# A Minibinder Against Bacterial Ribosomal Protein bL17

The target was the bacterial large ribosomal subunit protein bL17.

Target sequence: MKHQKNFKRLNMAGPLRMAVLRNQVISLIMNGSLTTTKARAKEARRFAERLVTLARGGNEMTLRRRAKALLPYKEEALVKLFKEIAPRYIERPGGYTRVLLLGRRMSDTAEMARIEWV

Starting binder sequence: MTELERVIAALDEKLPIMLATSDAYMADPENEELLEALNEYFEAYDELAEKEEELEEEEAAAANQ

A model of the two together, with the target as the first chain:
């Protein structure tokens, strides 16, 4: 049972991690900030900043298709990314977000962070 | 180009591949080759992410201001 459970759990760990990452970045786009663990905030930062770098190239069909491949199930977030967020950073060489350390959560001592747009 | 910048670029290159591989595996979950590729991508990605954190700490420690 342990090998079956581990096999099936491992099969889903990667896809689940990617789905969580996508949902976190959607929340950042839609809400402007996100509180999560430090590790997840760093992953979300990397993904979000890649999306901004992509989108600031212009609101063109090719770039929209590439962004949709990365975030396939929330059209509203893609619209906001291209029309509202990316234009803010056309002149910035990088670093469109900041990660603020919030200390450890008492329940599990996880190091918490807030990611937000600069 | 710094080592940190190289590691960040490598992470940026791997992320869309991992997303696409995950999507492909979800569409074909009996494909053991896609699962193995996905696991290998995660291992490489996590190793680079640890390297990024190490390099960021080194740059922070070197900063006098």
């Amino acid at each position: 049972m342990k090998h079956q459970k581990n096999f099936k759990r491992l099969n889903m760990a990667g896809p689940l991690r990617m789905a969580v990452l996508r949902n976190q970045v959607i929340s950042l786009i839609m809400n402007g900030s996100l509180t999560t663990t430090k590790a997840r905030a760093k992953e979300a930062r990397r993904f979000a900043e890649r999306l901004v770098t992509l989108a600031r190239g212009g609101n063109e069909m090719t770039l929209r298709r590439r962004a949709k491949a990365l975030l396939p199930y929330k059209e509203e977030a893609l619209v906001k990314l291209f029309k509202e967020i990316a234009p803010r950073y056309i002149e910035r060489p990088g670093g469109y977000t900041r990660v603020l350390l919030l200390g450890r959560r008492m329940s599990d001592t996880a190091e918490m962070a807030r990611i937000e747009w600069v | 180009m710094t080592e940190l910048e190289r590691v960040i670029a490598a992470l940026d290159e791997k992320l869309p591949i991992m997303l696409a591989t995950s999507d492909a595996y979800m569409a074909d979950p009996e494909n053991e080759e896609l699962l193995e590729a996905l696991n290998e991508y995660f291992e490489a990605y996590d190793e680079l992410a640890e390297k990024e954190e190490e390099l960021e700490e080194e740059e922070a420690a070197a900063a006098n201001q």

All structures and effects described here were computed predictions, not measurements.

## M18L/F42Q

The predicted result of M18L/F42Q was that binding deteriorated relative to the starting design, which remained the baseline. Binder M18, in helix 1, had rested against target M18, while binder F42, in helix 2, had covered target G14, R17 and M18. The variant could not be placed reliably, so a loss of nonpolar packing was only an inference.

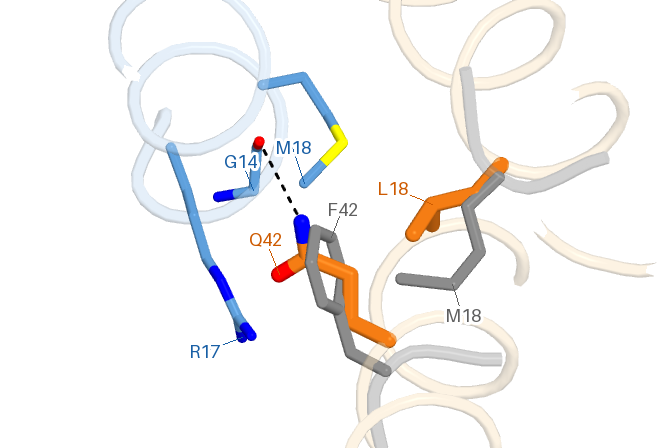
F42Q and M18L near target G14, R17 and M18, with old side chains gray, new ones orange and target residues blue. Dashes in these pictures mark polar contacts in a single prediction; the description keeps to bonds found in a majority of the models.

## L11F/M26E

L11F/M26E was predicted to make the binder looser than the baseline. In helix 1, L11 had leaned on target R46, and M26 on target M12 and P15. No dependable arrangement emerged for the variant. A carboxylate may have suited that nonpolar patch poorly, although the bulkier phenylalanine could also have contributed.

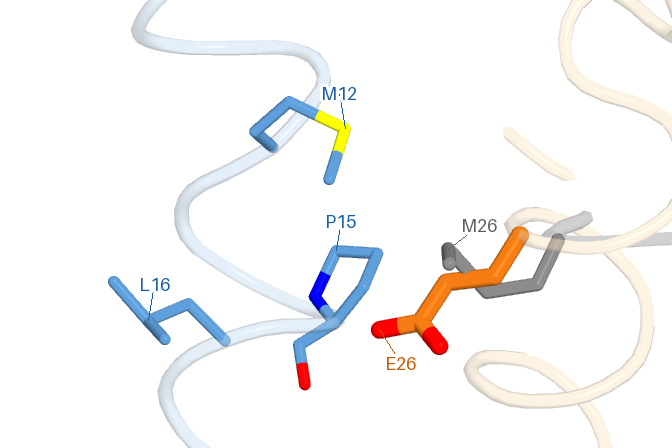
M26E near target M12, P15 and L16, with the variant laid onto the baseline pose.

## L19W/F42E

L19W/F42E left a weaker binder in the prediction. Binder L19, in helix 1, had nestled among target M18, R22 and F47. Tryptophan demanded more room there, while glutamate put a charge where binder F42 had supplied a nonpolar face. With the new geometry uncertain, neither could be singled out.

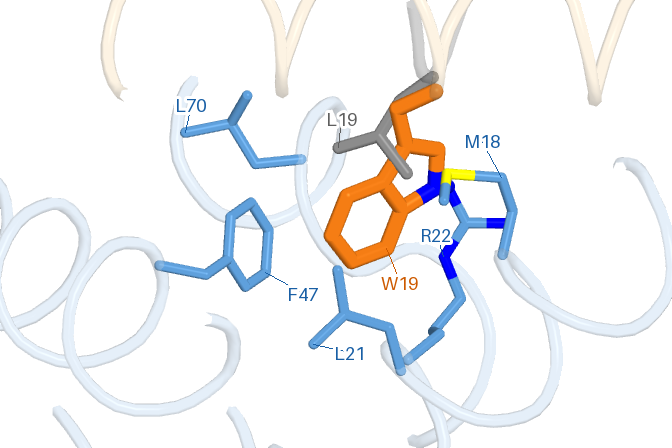
L19W with target M18, L21, R22, F47 and L70.

## L19W/E56W

For L19W/E56W, the computed reading was a large loss in affinity. The same tryptophan at binder position 19 was now paired with removal of the salt bridge from E56, in helix 2, to target K42. Crowding and lost charge pairing were plausible causes, but the modelled complex was too uncertain to confirm them.

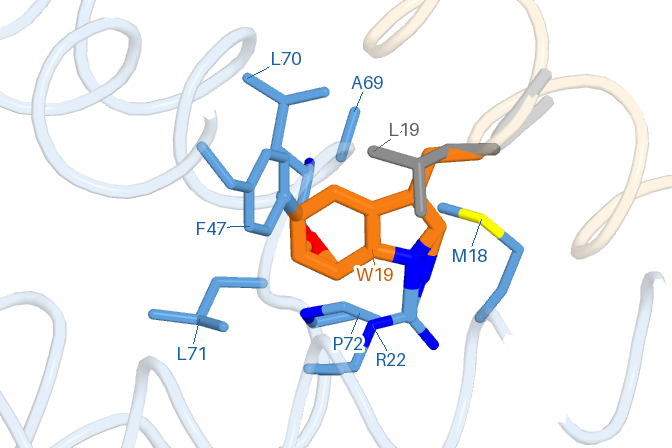
L19W with target M18, R22, F47, A69, L70, L71 and P72.

## Y25F/E53D

Y25F/E53D kept predicted affinity about at baseline and was not carried forward. Binder Y25 had touched target P15, and phenylalanine, lacking the hydroxyl, also reached target M12. In helix 2, the shorter D53 retained the salt bridge to target K42 but lost that to K38. These changes may have offset each other, or each may have mattered little.

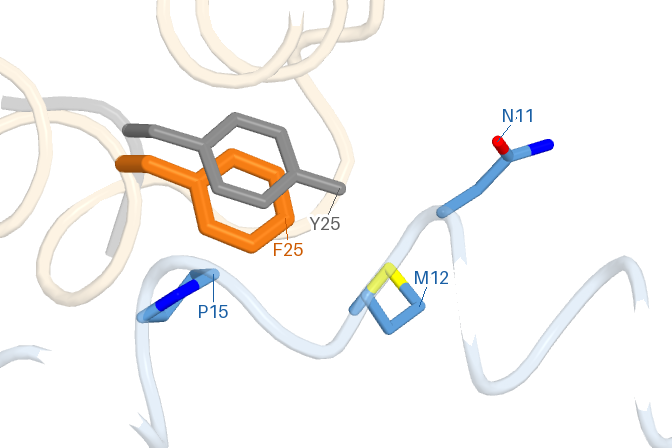
Y25F beside target N11, M12 and P15.

## D12K/L35R

The D12K/L35R variant showed poorer predicted binding. Binder D12 had shared a backbone hydrogen bond with target R50, and binder L35 had lain against target N11. The new contacts were unresolved, but both mutations added positive charge, which a surface rich in arginine and lysine might repel.

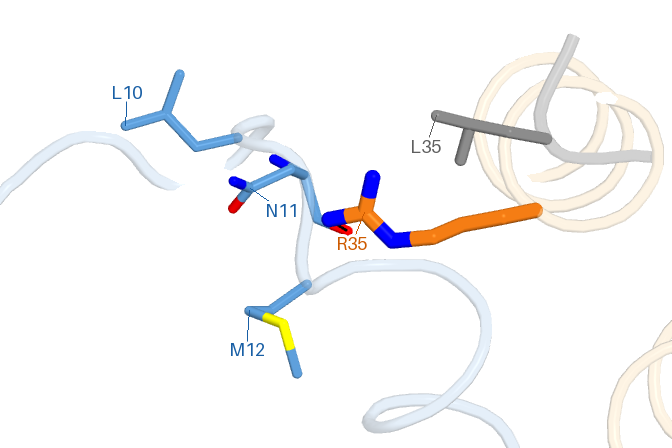
L35R beside target L10, N11 and M12.

## A49G/E52R

The verdict on A49G/E52R was that modelled binding deteriorated sharply. In helix 2, A49 had only grazed target R46, whereas E52 had formed a salt bridge with it. No trustworthy placement was found. The charge reversal presumably turned attraction into repulsion, and glycine may also have destabilized the helix.

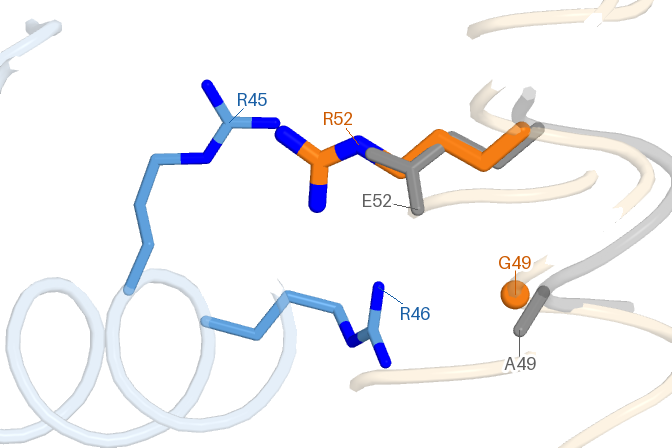
E52R and A49G near target R45 and R46.

## L19M/D46Q

L19M/D46Q was expected to loosen binding relative to the baseline. Flexible methionine replaced the branched leucine facing target M18, R22 and F47. Binder D46 had paired with target R17 while lying near the like-charged target E43, so neutral glutamine gave up an attraction along with a repulsion. The variant's ill-defined position left the cause open.

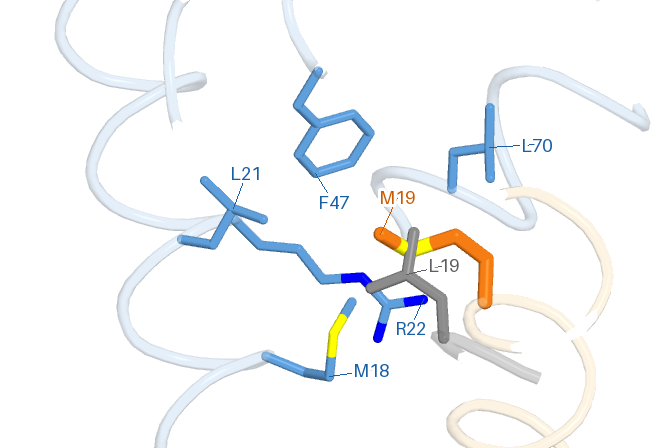
L19M with target M18, L21, R22, F47 and L70.

## L15M/L19K

L15M/L19K left the design a far weaker predicted binder. Both leucines, a turn apart on helix 1, had pressed against target F47. Although the variant had no reliable bound structure, lysine seemed a poor substitute in a largely nonpolar site bordered by the positive target R22.

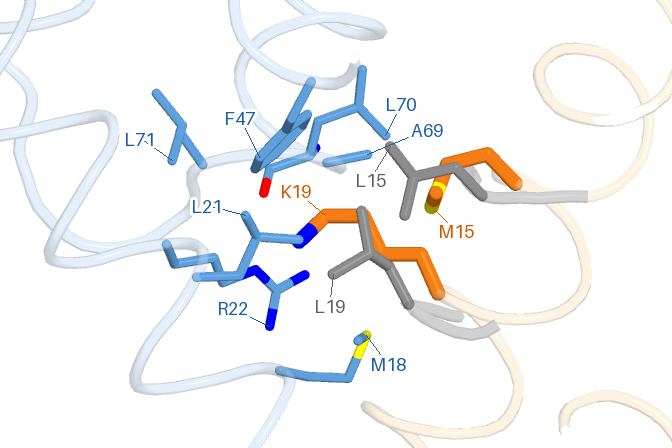
L19K and L15M, laid onto the baseline pose, with target M18, L21, R22, F47, A69, L70 and L71.

## L19M/Y45F

The prediction for L19M/Y45F read as a loss in affinity, and the starting design remained the baseline. Binder Y45, in helix 2, had hydrogen-bonded to target R46, which a phenylalanine side chain cannot do. Methionine may again have fitted position 19 less well, but the variant's contacts could not be established.

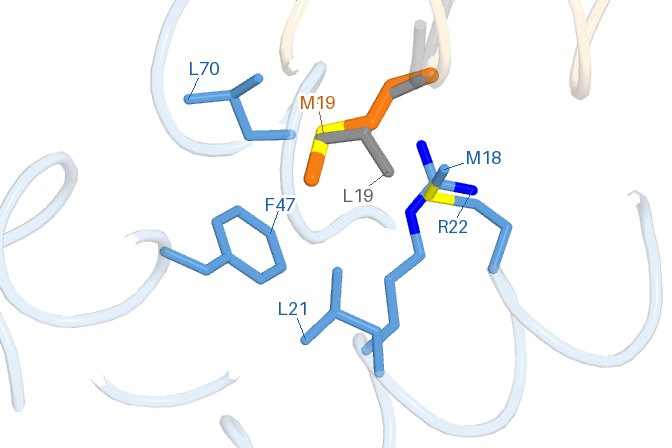
L19M amid target M18, L21, R22, F47 and L70.

## P16I/F42I

Against the baseline, P16I/F42I greatly raised predicted affinity, and this variant became the new baseline. Binder I16 met target R50 as proline had, but restored a backbone NH that may have steadied helix 1. The smaller binder I42 kept contact with target G14 while giving up R17 and M18.

Elsewhere, binder D12 exchanged its backbone hydrogen bond with target R50 for a salt bridge to target R46. Binder L35 reached target P15 as binder M26 left it, and binder N39 gained a hydrogen bond to the backbone of target N11. The helices perhaps seated better, though neither mutation could be credited alone.

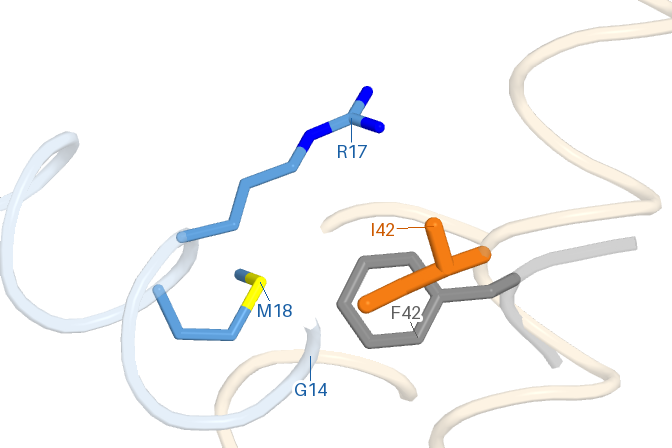
F42I beside target G14, R17 and M18.

## L19Y/I42V

The L19Y/I42V variant showed much poorer computed binding than the new baseline. Binder Y19 kept leucine's partners, reached target L70 and hydrogen-bonded to the backbone of target M18. Binder V42 lost target G14 and only brushed R17 and M18.

The binder also shifted: its D12 and L15 moved from target R46 to R50, and its I16 lost target R50. The added contacts apparently did not repay this displacement, which broke the D12 salt bridge.

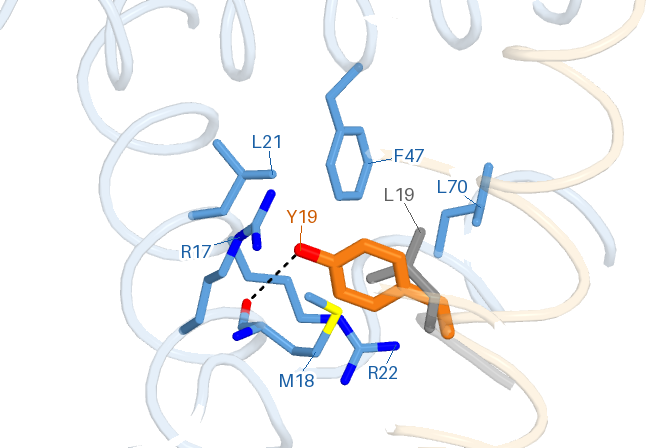
L19Y with target R17, M18, L21, R22, F47 and L70.

## M18L/L19F

The upshot of M18L/L19F was a steep decline in predicted binding. Binder L18 still touched target M18, and binder F19 added target L21 and L70 to leucine's contacts. However, binder D12 lost its salt bridge to target R46, and binder N39 its hydrogen bond to target N11. Broader local packing seemed to come at the expense of distant polar contacts.

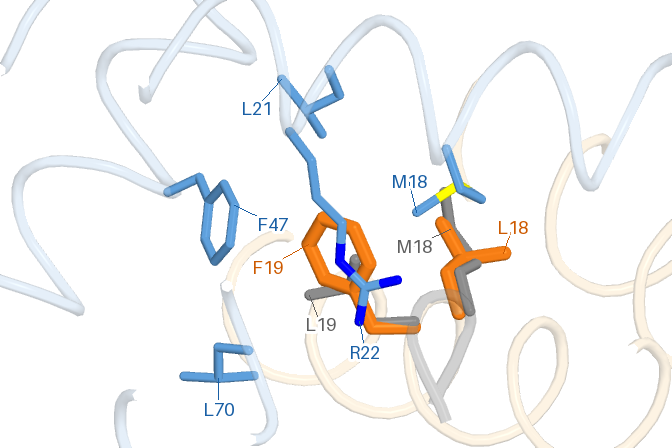
L19F and M18L with target M18, L21, R22, F47 and L70.

## D46Y/E56W

D46Y/E56W made for a looser binder than the baseline, by prediction. Binder Y46 lay against target R17 and E43 and hydrogen-bonded to the latter, but the R17 salt bridge was gone. Binder W56 found no steady partner in place of target K42, and binder N39 lost its bond to target N11. Aromatic bulk appeared not to compensate for the missing charges.

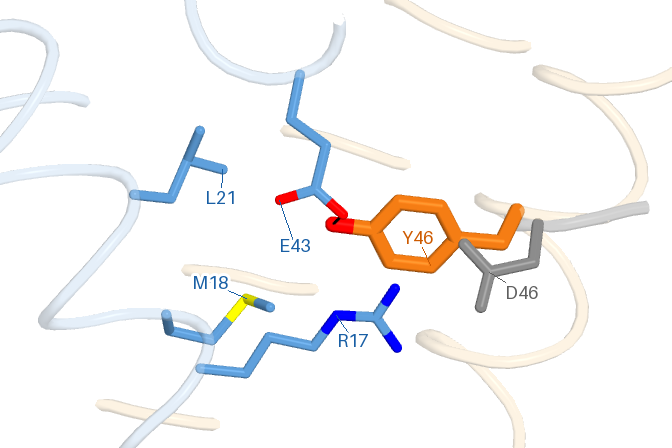
D46Y near target R17, M18, L21 and E43, with the old binder laid onto the new pose.

## Y25F/N39H

Y25F/N39H left a stronger predicted binder, which became the baseline. Binder F25 again reached target M12 as well as P15. In helix 2, H39 preserved asparagine's packing and backbone hydrogen bond with target N11, and added a bond to the backbone of target G14. The earlier neutral Y25F variant had a different partner mutation and background, so it did not isolate histidine's contribution.

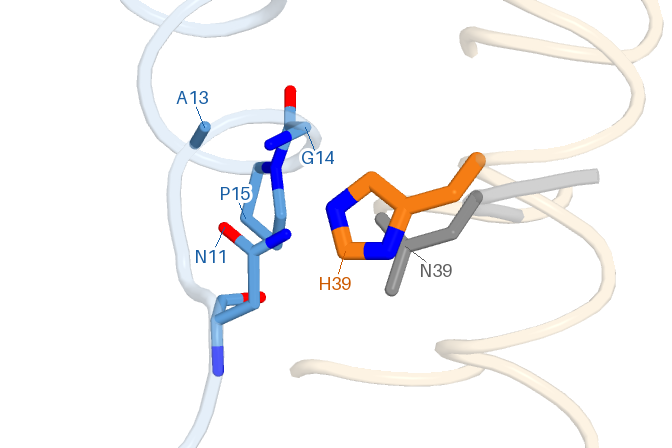
N39H beside target N11, A13, G14 and P15.

## D12L/N31T

D12L/N31T read as a large predicted loss in affinity and was not retained. Leucine removed the charge that had paired binder D12 with target R46, whereas N31, in the binder's loop, had made no persistent target contact. The salt bridge was the likelier explanation, but the variant's placement was uncertain and an effect on the loop remained possible.

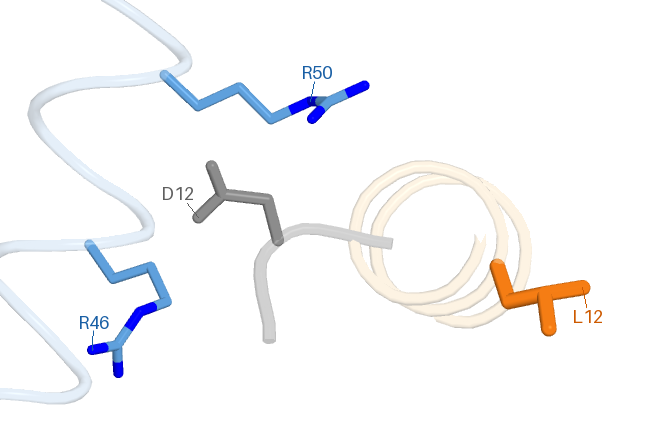
D12L near target R46 and R50, with the variant laid onto the baseline pose.

## The Final Design: P16I/Y25F/N39H/F42I

The best design carried P16I/Y25F/N39H/F42I. Its interface was confidently modelled, and it was predicted to bind far better than the start.

Final binder sequence: MTELERVIAALDEKLIIMLATSDAFMADPENEELLEALHEYIEAYDELAEKEEELEEEEAAAANQ

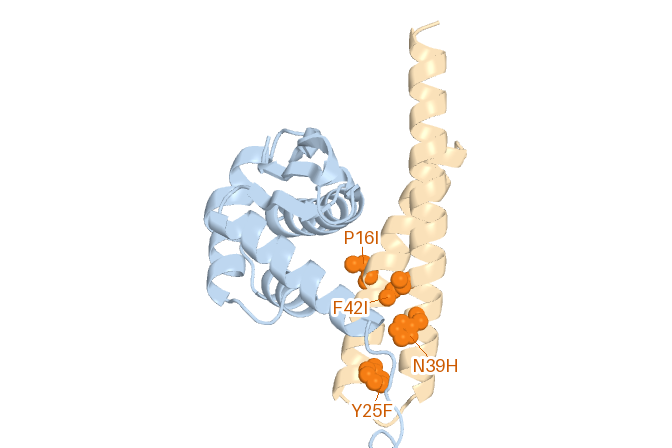
The final complex, with the target pale blue, the binder pale orange and the side chains that differ from the start as orange spheres.

The predictions favored a nonpolar core flanked by acidic residues. Binder L15, M18 and L19 covered the region of target M18 and F47, while binder F25, L35, L38 and I42 lined the stretch from target L10 to P15. Isoleucines at binder positions 16 and 42 were favored together, as was F25 with an H39 that hydrogen-bonded to the target backbone.

Around this core, binder D12 and E52 formed salt bridges with target R46, which also hydrogen-bonded to binder Y45. Binder D23 paired with target R22, E32 with target K5, D46 with target R17, and E53 with target K38 and K42.

The predictions disfavored variants that removed or reversed the binder's acidic interface charges, or put polar side chains at its positions 26 and 42. Every replacement of binder L19, whether aromatic, flexible or charged, accompanied a loss, even when it added contacts. Because mutations always came in pairs, these preferences remained inferences, but they pointed toward compact aliphatic packing that left the surrounding salt bridges and hydrogen bonds intact.